Biochemist: What is the target, and where does the binder sit?

Structural biologist: It is a DNA-binding protein from Comamonadaceae. A nanobody is modelled against a site formed by a helix end, a strand and nearby loops. All structures and binding effects here are computed predictions, not laboratory measurements.

Biochemist: The target sequence is: MSDSSNMAQESPEARFLQELTTGEPKVQCCQGCGKCFYFPRIQCPHCRSHDYQWVPMNRGGTVYSYSTLFGAQGSEPYNVVLVDMDDGFRLMSTCPGETMDMGWIGARVQARVDFDAQPPRLVVGKAA

The starting nanobody, numbered sequentially rather than by an antibody scheme, is: EVQLVESGGGLVQAGGSLRLSCVASGITISNNLMAWYRQPPGNERDWVATIGRRSINYADSVKGRFTVSRDNAKNTLYLQMNSLEPEDTATYYCWDQYEDIWGQGTLVTVSS

Backbone model:
Amino acid sequence: MSDSSNMAQESPEARFLQELTTGEPKVQCCQGCGKCFYFPRIQCPHCRSHDYQWVPMNRGGTVYSYSTLFGAQGSEPYNVVLVDMDDGFRLMSTCPGETMDMGWIGARVQARVDFDAQPPRLVVGKAA
Amino acid sequence: EVQLVESGGGLVQAGGSLRLSCVASGITISNNLMAWYRQPPGNERDWVATIGRRSINYADSVKGRFTVSRDNAKNTLYLQMNSLEPEDTATYYCWDQYEDIWGQGTLVTVSS
């Protein structure tokens, strides 16, 4: 195997995180059944194929649920959001800076890379 | 209407420099995650550099030679390209994450 792609991508999770450093998130798309999947792994959870490609993520999604979490006294509350992504998988993320309520259920959102986080991470926000 | 328009491409000798511009209209880009990509003739699009609100990252192939910057007053993203090599020949595109839009591209040709 050449060293260009294989040595740098020894695990699917490492590859996913590496792609976030460009600002354009990617996901695995199974070549056996054509379904995209998340969380990064070596085998398609739908058909068990090990044959997949990394493709740009379709960043659109619909909020399925949310929870507001309260940290230690004095810290700002944050949310955990489950999003049904248009590529057919469910993403657990956060919607920074938003106070979420029932009106968010079913709302359209966009996955975005929080590039300034250390390390970069996926978040969601209102669709553009 | 939201648009990104690249300019500044052209023919340059190896070792030379060019500065590309990406002028945004219909959005304010000052805090947006934005990126430069390039597509060499007959090849796939390659990532070049990304600028966020505070952070910047470069592809290994351009580190030390290319610099991305942003002028908020002009609503413009720049790519300063120094020490150009023939392998840098490509159409260069800017991309805005928030709107998920691309410019039409500007061609850079580096002759040996």

What happens with Arg54 to Lys and Ser55 to Ile in the binder's CDR2?

Structural biologist: Both original residues hydrogen-bond to target Asp116, and Ser55 also touches target Phe115. The variant ranks far worse, with no reliable placement. Losing serine's hydroxyl may matter, but either mutation could be responsible.

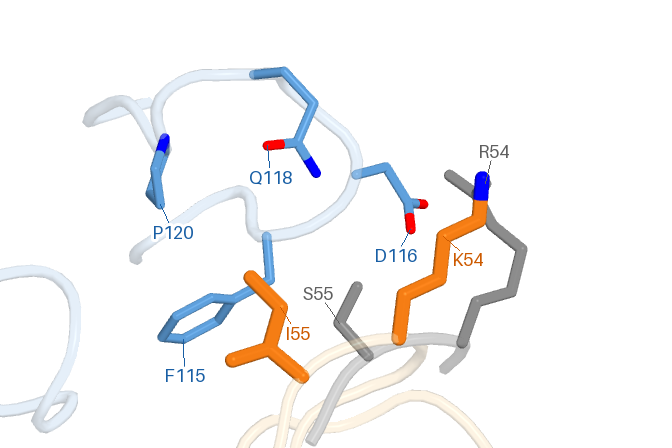
Arg54 to Lys and Ser55 to Ile near target Phe115 and Asp116, with old side chains gray, new ones orange and target residues blue. Dashes in these pictures mark polar contacts in a single prediction; the text counts only contacts that most of the models share.

Biochemist: And Thr50 to Ser with Asp100 to Glu?

Structural biologist: Thr50, in CDR2, touches target Thr22 and Phe115 and hydrogen-bonds to the former's backbone. Asp100, in CDR3, forms a salt bridge with target Arg59. This pair ranks far worse and leaves the pose uncertain. The missing methyl or the longer acid may spoil a close fit.

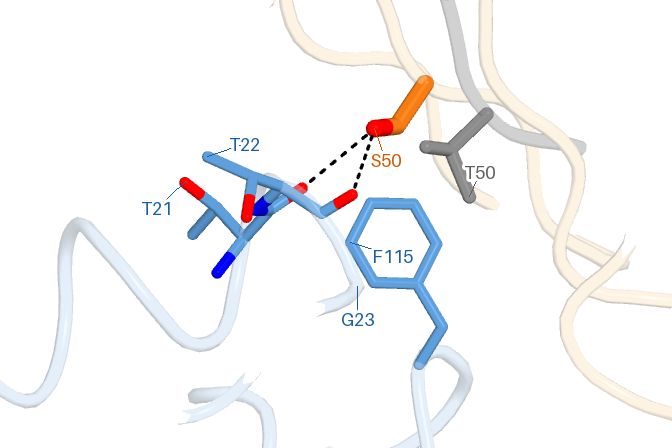
Thr50 to Ser near target Thr22 and Phe115.

Biochemist: What about Gln97 to Glu in CDR3?

Structural biologist: Gln97 lies against target Arg112 and hydrogen-bonds to target Arg59 and the Val113 backbone. The mutation is predicted to destabilize the complex greatly, and no dependable pose emerges. Despite the nearby arginines, an acid may be unsuitable because it lacks the amide's hydrogen-bond donor.

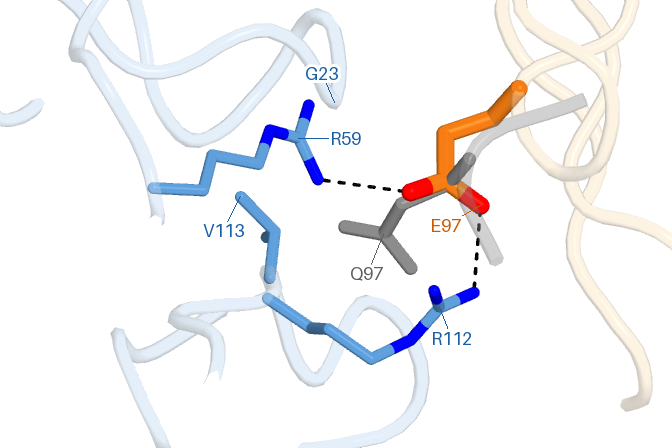
Gln97 to Glu near target Arg59, Arg112 and Val113.

Biochemist: How about Leu33 to His in CDR1, with Arg53 to Leu in CDR2?

Structural biologist: Leu33 touches target Gly23, Val113 and Phe115, while Arg53's backbone hydrogen-bonds to target Asp116. The variant ranks far better and becomes the incumbent, the design that further mutations build on.

His33 rests against target Asp114 and Phe115 and hydrogen-bonds to the latter's backbone, while Leu53 keeps its backbone bond. Binder Tyr37 switches its hydrogen bond from target Glu24 to the Thr22 backbone, and binder Thr50 from target Thr22 to Thr21, which binder Trp47 now touches too. Histidine's polar ring plausibly anchors this arrangement, though the mutations are not separated here.

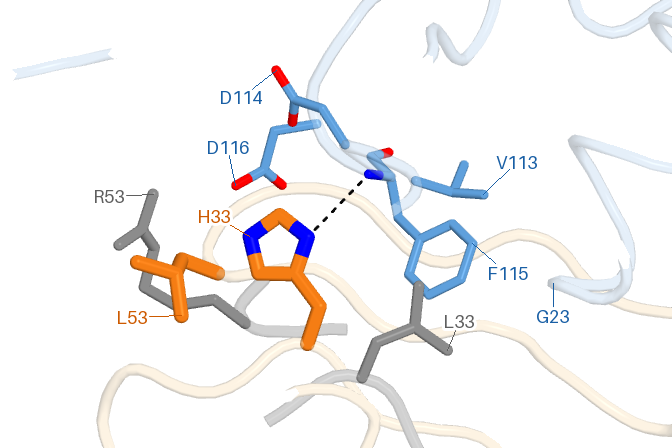
Leu33 to His and Arg53 to Leu near target Asp114, Phe115 and Asp116.

Biochemist: What does Gly52 to Lys do in CDR2?

Structural biologist: Gly52 only grazes target Phe115 and Asp116. Lysine ranks far worse than the incumbent, with no convincing placement. There may be too little room for a side chain, even one that complements aspartate's charge.

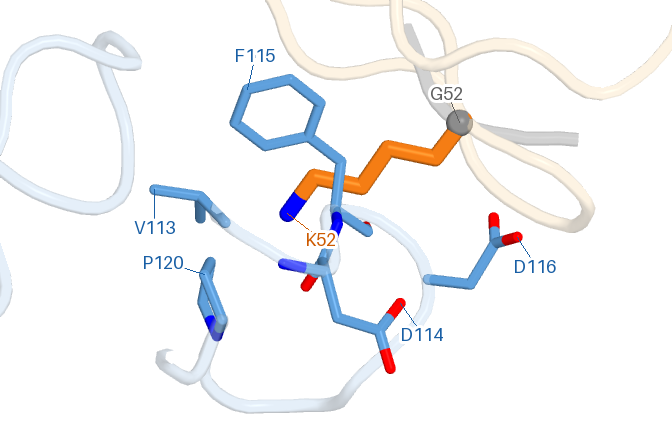
Gly52 to Lys, overlaid on the earlier pose near target Phe115 and Asp116.

Biochemist: And Thr50 to Glu with Leu53 to His?

Structural biologist: Thr50 bonds to target Thr21's backbone and touches target Thr22 and Phe115; Leu53's backbone bonds to target Asp116. The pair is predicted to destabilize the complex severely, leaving its geometry unresolved. Burying a charge at position 50 is one possible cause.

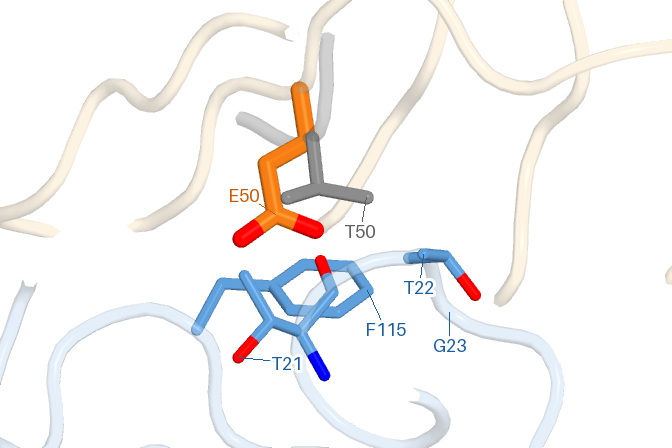
Thr50 to Glu, overlaid on the earlier pose near target Thr21, Thr22 and Phe115.

Biochemist: What about Gln97 to Asp?

Structural biologist: Gln97 still links target Arg59, Arg112 and the Val113 backbone. Aspartate ranks far worse, without a trustworthy pose. Both acids fare poorly, which suggests that the neutral amide matters.

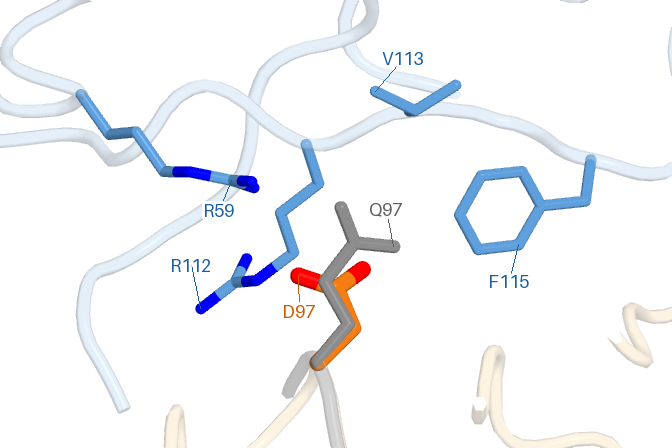
Gln97 to Asp, overlaid on the earlier pose near target Arg59, Arg112 and Val113.

Biochemist: And Ile51 to Val in CDR2?

Structural biologist: Ile51 has only marginal contact with target Phe115. Valine ranks better, joining His33 and Leu53 in the incumbent. It is just as peripheral, so the contacts do not explain the gain.

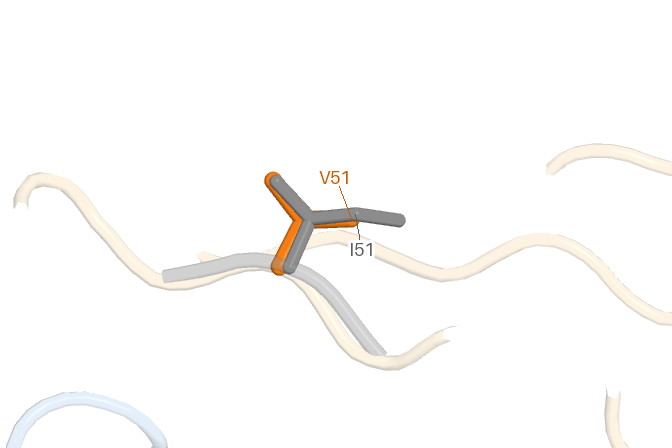
Ile51 to Val, with no target residue close enough to draw.

Biochemist: What happens with Asn31 to Asp and His33 to Leu, both in CDR1?

Structural biologist: Asn31 has no consistent target partner, whereas His33 lies along target Asp114, Phe115 and Asp116, bonding to the backbone. This variant ranks far worse and cannot be placed reliably. Losing histidine's hydrogen bond could explain it, although the added charge may contribute.

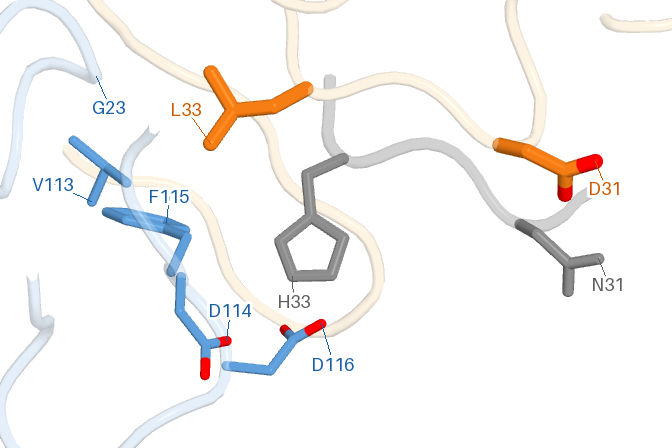
Asn31 to Asp and His33 to Leu, with target Asp114, Phe115 and Asp116.

Biochemist: And His33 to Leu with Val51 to Ile?

Structural biologist: His33 holds that same stretch, and Val51 skims target Phe115. Reverting both ranks far worse. The pose shifts, Leu33 touches target Gly23 and Phe115, and binder Tyr37, Trp47 and Thr50 lose their newer contacts with target Thr21 and Thr22. Leu53 remains, so it apparently cannot sustain that arrangement alone.

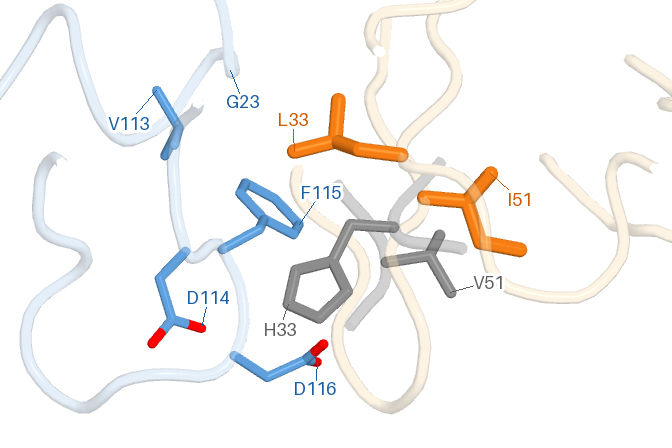
His33 to Leu and Val51 to Ile, with target Gly23, Asp114 and Phe115.

Biochemist: How does Gly52 to Arg fare?

Structural biologist: The glycine sits just within reach of target Phe115 and Asp116. Arginine is predicted to destabilize the complex greatly and yields no clear pose. As with lysine, crowding may outweigh any charge attraction.

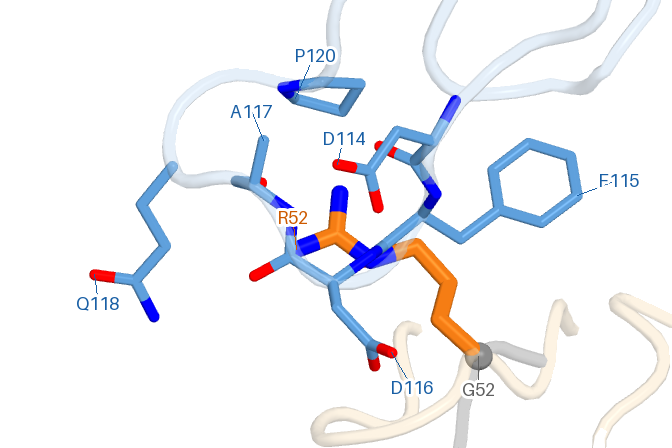
Gly52 to Arg, overlaid on the earlier pose near target Phe115 and Asp116.

Biochemist: What about Leu53 to Phe with Tyr98 to Asp?

Structural biologist: Leu53 bonds through its backbone to target Asp116, and Tyr98, in CDR3, leans on target Arg112 and Ala128. The variant ranks worse. Phe53 keeps the bond, but Asp98 hardly reaches target Arg112. Some contacts appear elsewhere, while others go, including binder Arg54's salt bridge to target Asp116. Losing tyrosine's broad ring may be the cost, though that mutation is not isolated.

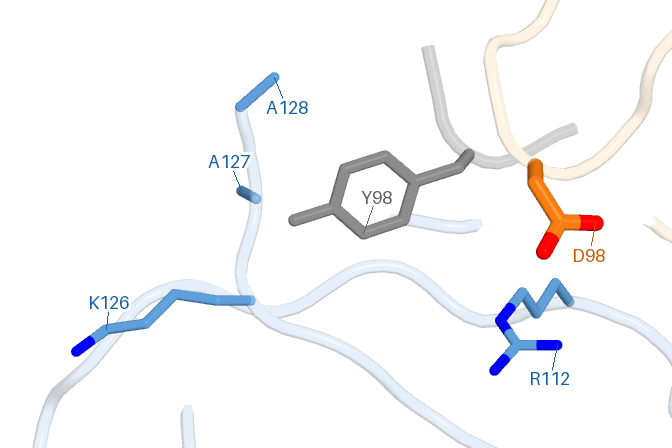
Tyr98 to Asp near target Arg112 and Ala128.

Biochemist: And Gly52 to Asp?

Structural biologist: Again, glycine only brushes target Phe115 and Asp116. Aspartate ranks far worse, with the placement uncertain. Charge repulsion is possible, but positive residues also fare badly, pointing toward size or backbone shape.

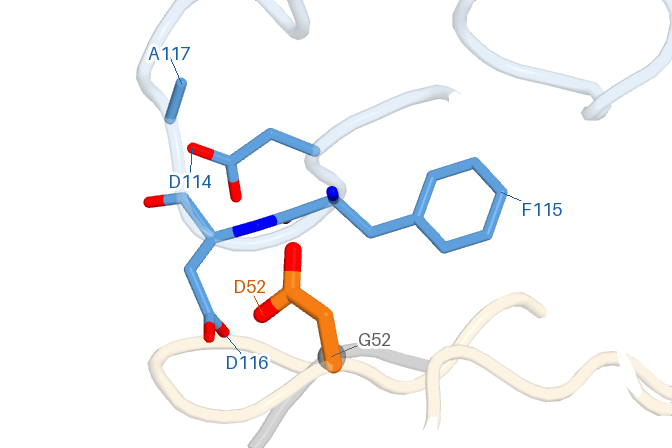
Gly52 to Asp, overlaid on the earlier pose near target Asp114, Phe115 and Asp116.

Biochemist: What does Val51 to Met do?

Structural biologist: Val51 scarcely meets target Phe115. Methionine ranks worse, with the same faint contact, so the interface offers no explanation. Valine outranks both larger residues, perhaps because it fits better within the nanobody.

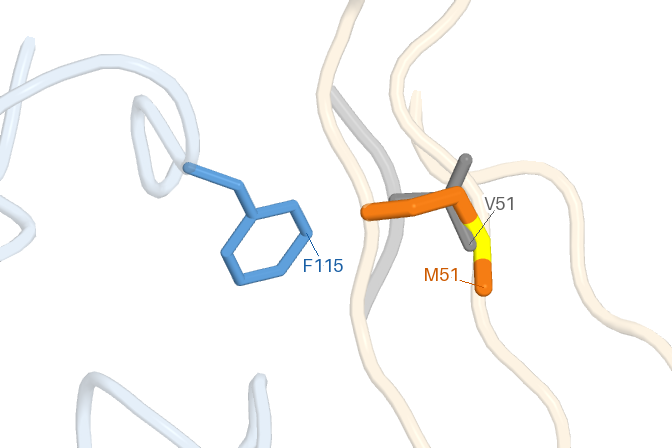
Val51 to Met near target Phe115.

Biochemist: How about Gly52 to Tyr?

Structural biologist: This replaces glycine's glancing contact with target Phe115 and Asp116. The variant ranks far worse and has no credible pose. Aromatic, acidic and basic replacements all suffer, suggesting that the loop needs glycine's smallness or flexibility.

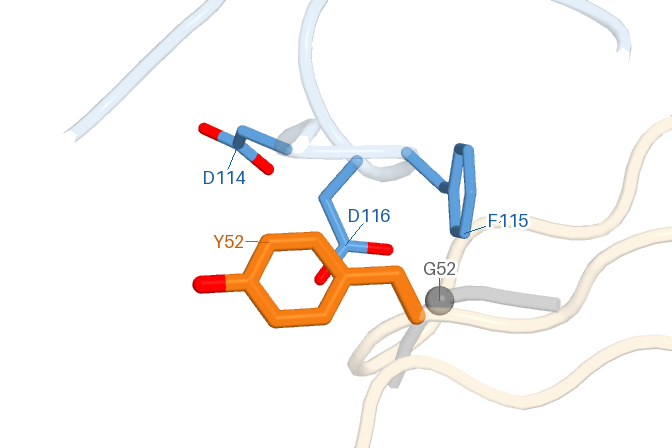
Gly52 to Tyr, overlaid on the earlier pose near target Phe115 and Asp116.

Biochemist: And His33 to Val?

Structural biologist: His33 spans target Asp114 to Asp116 and bonds to the Phe115 backbone. Valine is predicted to destabilize the complex greatly. It touches only target Phe115, and binder Tyr37 and Thr50 return to their starting hydrogen bonds. This single mutation supports the inference that histidine helps set the wider interface.

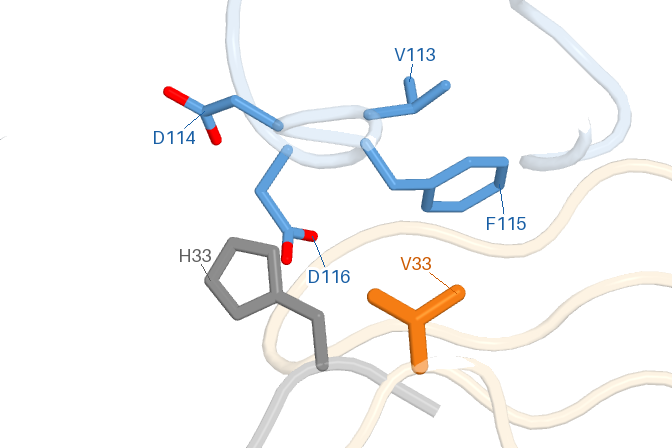
His33 to Val near target Asp114, Phe115 and Asp116.

Biochemist: Which design is best overall?

Structural biologist: The incumbent, carrying Leu33 to His, Ile51 to Val and Arg53 to Leu, ranks far better than the start and has a confidently predicted interface. Its sequence is: EVQLVESGGGLVQAGGSLRLSCVASGITISNNHMAWYRQPPGNERDWVATVGLRSINYADSVKGRFTVSRDNAKNTLYLQMNSLEPEDTATYYCWDQYEDIWGQGTLVTVSS

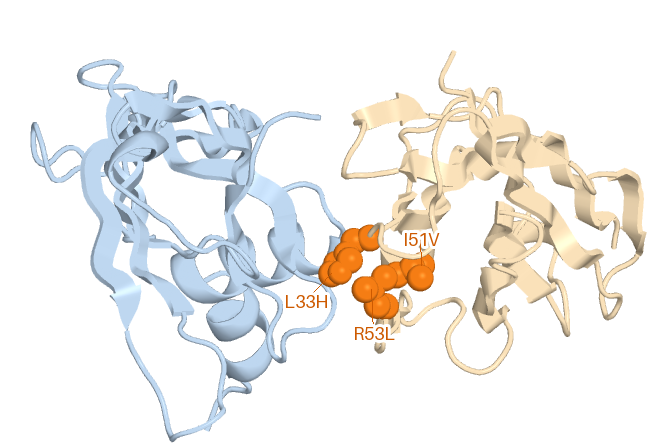
The final complex, with the target pale blue, the binder pale orange and side chains that differ from the start as orange spheres.

Biochemist: So what does this target want from a binder?

Structural biologist: The predictions favor hydrogen bonds to the target's backbone, supported by close packing. In the binder, that means histidine's polar ring at 33 for target Phe115, a neutral amide at 97 for target Val113, and the hydroxyls of Tyr37 and Thr50 for target Thr22 and Thr21. The backbone of binder residues 53 to 55 holds target Asp116.

Around these, binder Arg45 and Arg54 form salt bridges with target Glu24 and Asp116, while binder Trp47, Trp95 and Tyr98 supply aromatic surface, though none of these is tested alone. The predictions also favor valine at 51 and glycine at 52. They disfavor acids at 97, aliphatic residues at 33, and charged or bulky side chains at 52.